User: The target is a cadherin-like domain-containing protein from Pseudomonadota.

Target sequence: MIPRTLSIDVTPVDDAFSDANEVLSTAEDTPLGGNVLTGTSSVDGAVNVTQFSVAGDLTVYNAGDTASIAGIGTLRIDANGDFSFIPTANYNGAVPVVTYTLSDGSSTDTSTLSIEVTPVDDAFSDANEV

Starting nanobody: EVQLVESGGGVVQPGGSLRLSCAASGFTISSYILYWYRQAAGIERELIASIFSFGDTFYVDSVKGRFTISRDNSENTMYLQMNSLRAEDTGLYYCAAGSYDIPTGYDPDELDYWGQGTLVTVSS

In silico complex, binder last:
């Protein structure tokens, strides 16, 4: 079975602004690195991340801060768009949606980062799915 | 051409220490995520530690507190300090690098560069 989620799971790398619904994935116990600004060359001037927030957390983080997402992991997004997500041991499931603010110095916009942590699918067969 | 070259492997007694080096050439490590993997006989290659460009580190539980990953951007080199070594630490140790431009999800096939490996043997 090949669950090609054709509709909404396009990575930010491909269509950052038009595909804000895209889900990135990492395996359980596996850090995820990437860049939320990949493919944003359509805006005039240099684009930076200024802040981000995590759904369910009232804190507004500055770019370069690390958010601790209770029971799930830690997330950092830098001004150049580089991000890291380090999952808590043995967590699997969705990470609350992350909203980040973009600026080119004169205007701002927001976009979302969605991360899913999949169960370990290593050399040992997945007893729950197969 | 881009290369990662590991060194510092060898034979050591349980409880001993080794320091592995991973020297990069053909690219600058400063903007890369760097990784140490190991492969013991009969086991799949496993991630054991990583270090992000901004210095944050990840360790698997089996090495946490005993191993320290570090980077020296001015020498274009990554290190793995391995203390309190155990027999189960025996294996080939590989370094690898991945850019932020490709979401890693930590699929080894998606990493940009790999070293050839250095052997660590912990023998009683």
């Amino acid at each position: 079975m090949i669950p090609r989620t054709l509709s909404i799971d396009v990575t930010p790398v491909d269509d950052a602004f038009s595909d804000a619904n895209e889900v990135l994935s990492t395996a359980e116990d596996t850090p995820l690195g990437g860049n939320v600004l990949t493919g944003t060359s359509s805006v005039d001037g240099a684009v930076n991340v200024t802040q981000f927030s995590v759904a369910g957390d009232l804190t507004v983080y500055n770019a370069g801060d690390t958010a601790s997402i209770a029971g799930i992991g830690t997330l950092r997004i830098d001004a150049n768009g580089d991000f890291s997500f380090i999952p808590t041991a043995n967590y699997n499931g969705a990470v609350p949606v992350v909203t980040y603010t973009l600026s080119d110095g004169s205007s701002t916009d927001t976009s979302t980062l969605s991360i899913e942590v999949t169960p370990v699918d290593d050399a040992f067969s997945d007893a729950n799915e197969v | 051409e881009v290369q990662l070259v590991e060194s510092g492997g060898g034979v050591v007694q349980p409880g001993g220490s080794l320091r592995l080096s991973c020297a990069a050439s053909g690219f600058t490590i400063s903007s890369y995520i760097l990784y140490w993997y190991r492969q013991a006989a009969g086991i799949e290659r496993e991630l054991i530690a990583s270090i992000f460009s901004f210095g944050d580190t990840f360790y698997v539980d089996s090495v946490k507190g005993r191993f320290t990953i570090s980077r020296d951007n001015s020498e274009n080199t990554m290190y793995l300090q391995m203390n309190s070594l155990r027999a189960e630490d025996t294996g080939l140790y590989y370094c690898a690098a991945g850019s932020y431009d490709i979401p890693t999800g930590y699929d080894p096939d998606e990493l940009d560069y790999w070293g050839q490996g250095t052997l660590v043997t912990v023998s009683s």

All structures and binding effects discussed here are computed predictions, not measurements.

Numbering sequentially along each chain, the first binder mutant has D to S at position 101, P to H at 103 and D to T at 107, all in CDR3. D101 grazes target T38, P103 rests against target L24, and D107 has no stable contact. Gain, loss, or wash?

Advisor: A large predicted loss. The mutant cannot be placed reliably on the target, and this comparison alone cannot assign blame among the mutations.

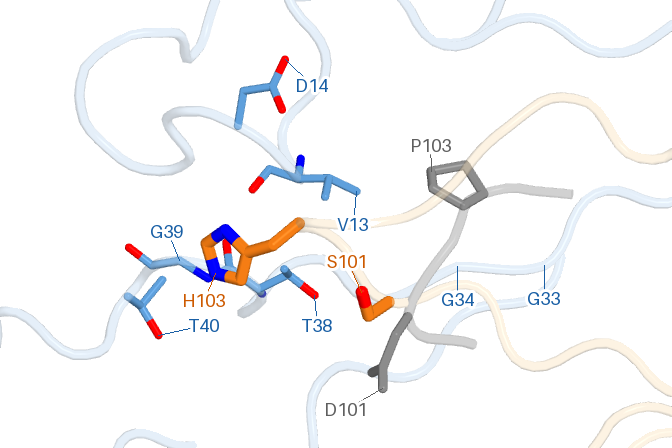
P to H at 103 and D to S at 101, overlaid on the parent's pose near target V13, G34 and T38, with old side chains gray, new ones orange and target residues blue. In every panel, a dashed line is a polar contact in that particular model; only those that persist from model to model count as bonds in the text.

User: Does P to H at position 103 alone, replacing the proline against target L24, push affinity up or down?

Advisor: Far down, by prediction, again without a dependable binding mode. This mutation is enough to do the damage. Histidine is larger and more polar than proline, so it may suit the leucine poorly, and the loop may also need proline's rigidity.

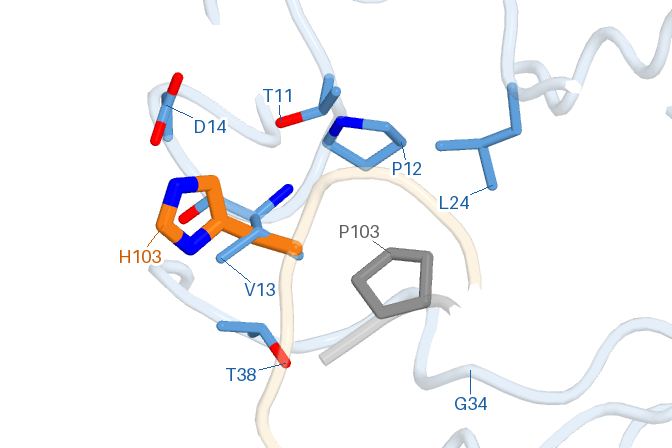
P to H at 103, overlaid on the parent's pose near target V13, L24 and T38.

User: Could G to A at position 98 boost binding? This CDR3 glycine has no lasting contact with the target.

Advisor: Yes, it is predicted to boost binding, and this mutant becomes the parent. Alanine makes no lasting contact either, so contacts don't explain the gain. It may steady the base of the loop by restricting the backbone.

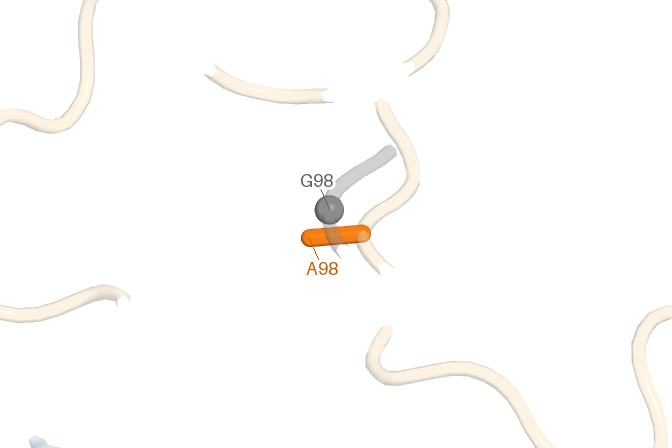
G to A at 98, with no target residue close enough to draw.

User: What does D to I at position 56 do to affinity? In CDR2, D56 only brushes target T66, R76, S84 and I86.

Advisor: It lowers predicted affinity sharply. I56 settles against target R76 and I86, but over in CDR3, binder T104 loses a hydrogen bond to the backbone of target G33. The closer local fit may come at the cost of how the rest of the binder sits.

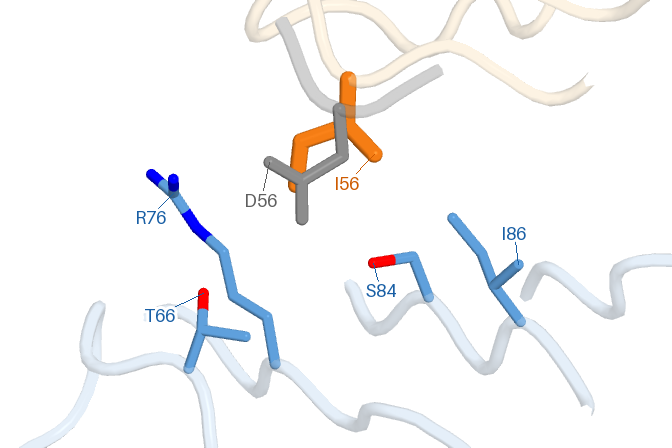
D to I at 56, beside target T66, R76, S84 and I86.

User: Quick check on S to M at position 50 with D to S at 101: gain, loss, or wash? S50, in CDR2, lightly touches target P31, as D101 does target T38.

Advisor: A predicted loss. M50 presses against P31 and S101 still grazes T38, while binder T104 again loses a hydrogen bond to target G33. Methionine's bulk might shift the binder, but the two mutations' effects cannot be separated.

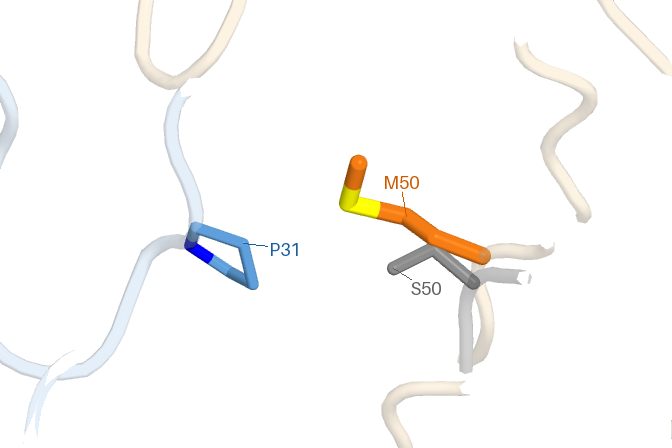
S to M at 50, beside target P31.

User: I'd like your view on whether F to W at position 54 with Y to M at 100 moves affinity up or down. F54, in CDR2, lies against target R76 and S84. Y100, in CDR3, covers target G33, G34 and D82 and shares a backbone hydrogen bond with target N35.

Advisor: Steeply down in the predictions, with no trustworthy placement. Tryptophan may be too large for its site, or flexible methionine may poorly replace a flat ring lying over glycines, whose lack of side chains leaves the backbone exposed.

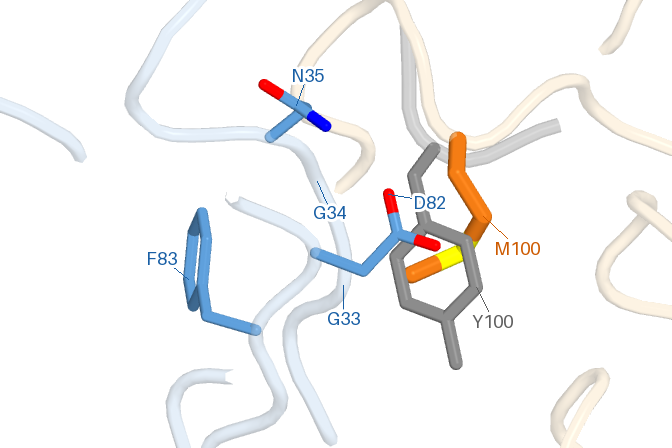
Y to M at 100, near target G33, G34, N35 and D82.

User: Could D to I at position 56 together with I to K at 102 strengthen binding? D56 skims target T66, R76, S84 and I86, while I102, in CDR3, just reaches target G33.

Advisor: Yes, stronger binding is predicted, and both mutations join the parent. I56 again lies against target R76 and I86, K102 brushes target G33 and G34, and binder F52 gains contact with G33.

Since I56 alone fares badly, the lysine makes the difference in this pairing, though its light contacts don't show why. A charged side chain may suit a partly exposed position better than isoleucine does.

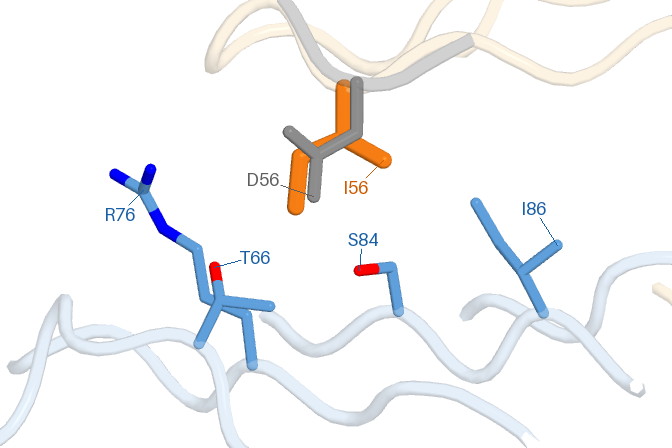
D to I at 56, with target T66, R76, S84 and I86.

User: What do F to H at position 52 and F to K at 54 do to affinity? In this parent's CDR2, F52 contacts target P31, L32, G33, S84 and I86, and F54 contacts target R76, D78 and S84.

Advisor: They greatly lower modelled affinity, and no convincing complex emerges. Replacing both phenylalanines with polar residues probably removes important nonpolar packing. Lysine could pair with target D78, but it would also bring a positive charge close to R76.

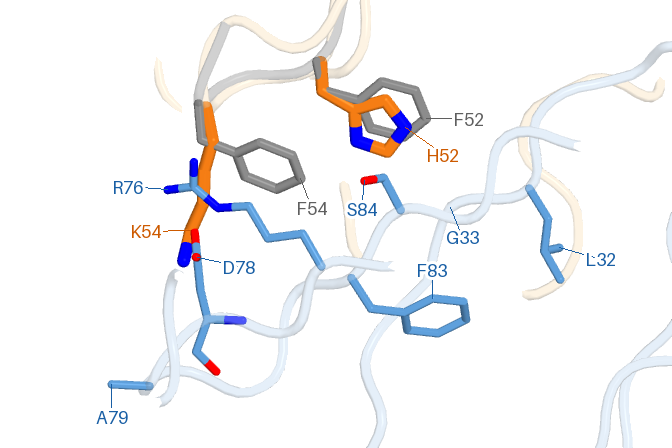
F to H at 52 and F to K at 54, overlaid on the parent's pose near target L32, G33, R76, D78 and S84.

User: Gain, loss, or wash for S to R at position 50 with F to Y at 54? S50 grazes target P31, and F54 sits against target R76, D78 and S84.

Advisor: A large computed loss, with the binder's placement uncertain. A long, charged arginine may not fit beside P31, or tyrosine's hydroxyl may be buried without a partner.

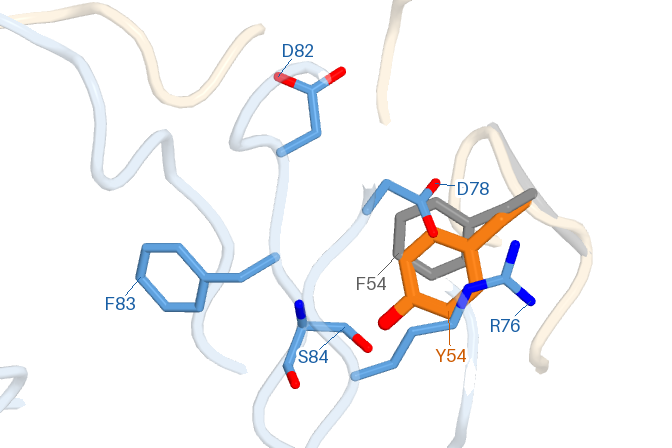
F to Y at 54, overlaid on the parent's pose near target R76, D78 and S84.

User: Which way do P to F at position 103 and T to Y at 104 push affinity? P103 meets target L24. T104 pairs backbone to backbone with target G33 and makes a further hydrogen bond to that glycine's backbone.

Advisor: Far down, the predictions suggest. F103 still meets L24, and Y104 keeps the backbone pairing but loses the further bond. Binder Y106 gains contact with target T30. Two large rings may be too much for a stretch of loop lying so close to the target strand.

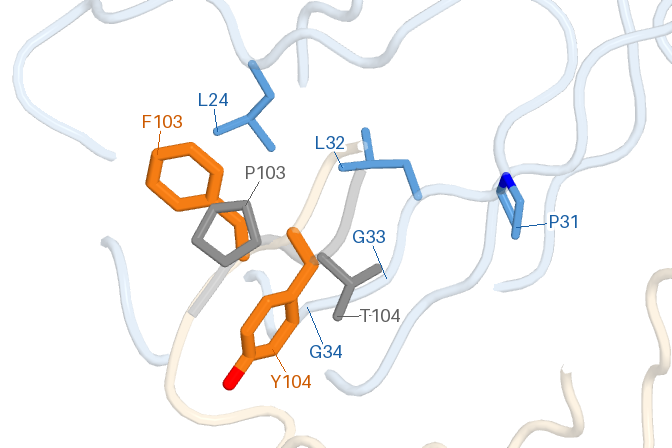
P to F at 103 and T to Y at 104, near target L24, P31, L32 and G33.

User: Could I to T at position 56, F to I at 58 and P to V at 103 improve binding? I56 leans on target R76 and I86, its CDR2 neighbor F58 on target D29, P31 and I86, and P103 on target L24.

Advisor: No, binding is expected to be much weaker, and the mutant has no reliable pose. Shrinking both CDR2 side chains may uncover the nonpolar patch around I86, while losing proline may loosen CDR3. Any of the three could be responsible.

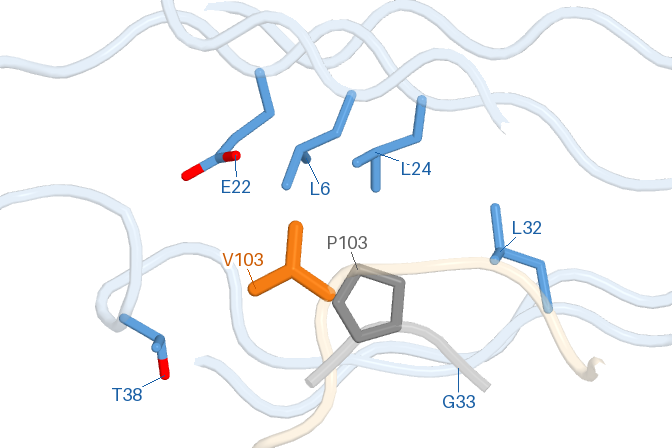
P to V at 103, near target L24, L32 and G33.

User: What happens to affinity with S to Y at position 50 and F to Y at 54? The serine only skims target P31, while the phenylalanine rests on target R76, D78 and S84.

Advisor: Predicted affinity falls a long way, leaving no clear binding mode. This resembles the arginine mutant, but both combine a bulky residue at 50 with Y54, so crowding and the added hydroxyl both remain possible causes.

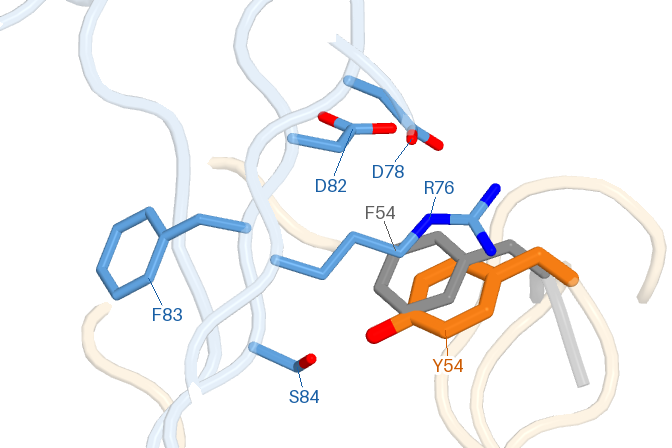
F to Y at 54, superimposed on the parent's pose beside target R76, D78, D82 and S84.

User: Quick check on T to V at position 104, Y to D at 106 and D to N at 107: gain, loss, or wash? T104 hydrogen-bonds to target G33, and the other two CDR3 residues have no stable target contact.

Advisor: A predicted gain, and all three pass into the parent. D106 makes a backbone hydrogen bond with target T26 and nestles against T26, A27 and T30. V104 keeps the backbone pairing with G33, N107 still has no stable contact, and binder F52 loses contact with target L32.

The new foothold at 106 is a plausible cause, though no mutant isolates it. Valine has threonine's shape without its hydroxyl, so threonine's extra hydrogen bond appears dispensable here, and losing it may not explain the earlier setbacks.

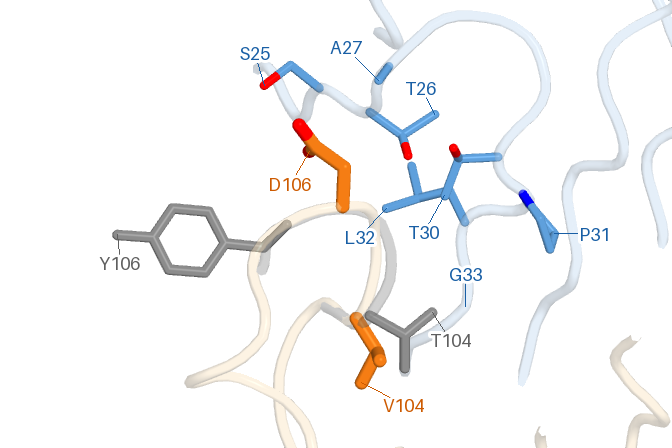
Y to D at 106 and T to V at 104, near target T26, A27, T30 and G33.

User: Would you expect F to M at position 54 with D to P at 106 to move affinity up or down? F54 contacts target R76, D78 and S84, and D106 holds target T26, A27 and T30.

Advisor: Down, by a wide predicted margin. M54 retains only R76 and P106 only T30, while binder F52 trades target G33 for L32. The hydrogen bond to T26 disappears, possibly because proline lacks a backbone NH or bends the loop differently. Thinner contact at both sites probably contributes.

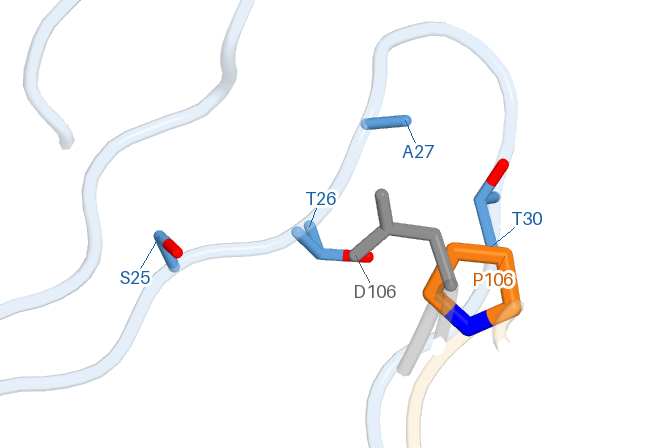
D to P at 106, beside target S25, T26, A27 and T30.

User: Could L to I at position 111 boost binding? This CDR3 leucine makes no consistent target contact.

Advisor: No, predicted binding stays about level, so the parent keeps leucine. I111 makes no consistent contact either, and exchanging similar nonpolar residues there probably changes little.

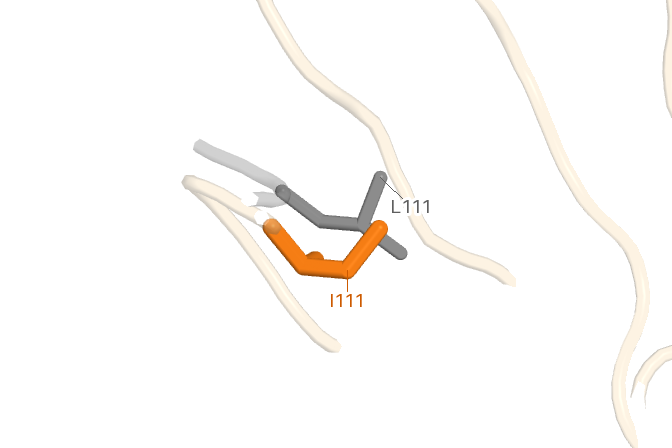
L to I at 111, with no target residue near enough to show.

User: Which design comes out best overall?

Advisor: The one with G to A at 98, D to I at 56, I to K at 102, T to V at 104, Y to D at 106 and D to N at 107. It is predicted to bind far better than the starting nanobody, with a confidently modelled interface.

Final sequence: EVQLVESGGGVVQPGGSLRLSCAASGFTISSYILYWYRQAAGIERELIASIFSFGITFYVDSVKGRFTISRDNSENTMYLQMNSLRAEDTGLYYCAAASYDKPVGDNPDELDYWGQGTLVTVSS

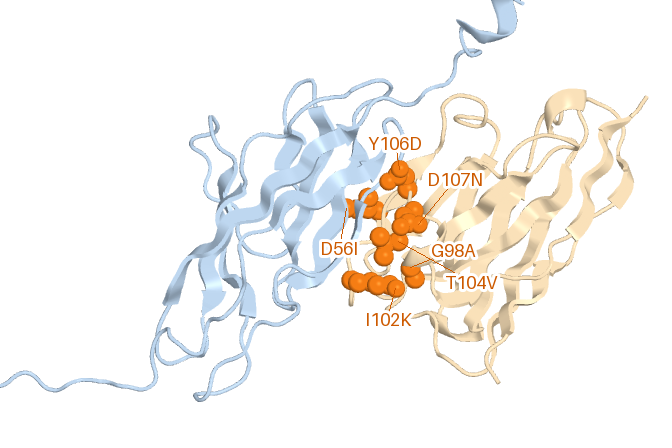
The whole final complex, with the target pale blue, the binder pale orange and side chains that differ from the start as orange spheres.

User: What does this target want from a binder?

Advisor: The predictions favor a nonpolar CDR2 face, with F52, F54 and F58 together covering target P31, R76, S84 and I86. Binder L47 and I33 add contacts with target P31 and G33, respectively. I56 extends this face, but is favored only in the company of K102.

In CDR3, they favor close backbone contact: Y100 bonded to target N35 with its ring near G34 and D82, D101 bonded to target T38, proline at 103 against target L24, and a compact, branched residue at 104 paired with target G33. Alanine at 98 helps without a stable target contact. D106, introduced alongside V104 and N107, extends the interface to target T26, A27 and T30.

The predictions argue most directly against histidine at 103 and against I56 without K102. From combined mutations, and so less certainly, they also disfavor bulk at 50, replacing the CDR2 phenylalanines or Y100, large rings at 103 and 104, and proline at 106.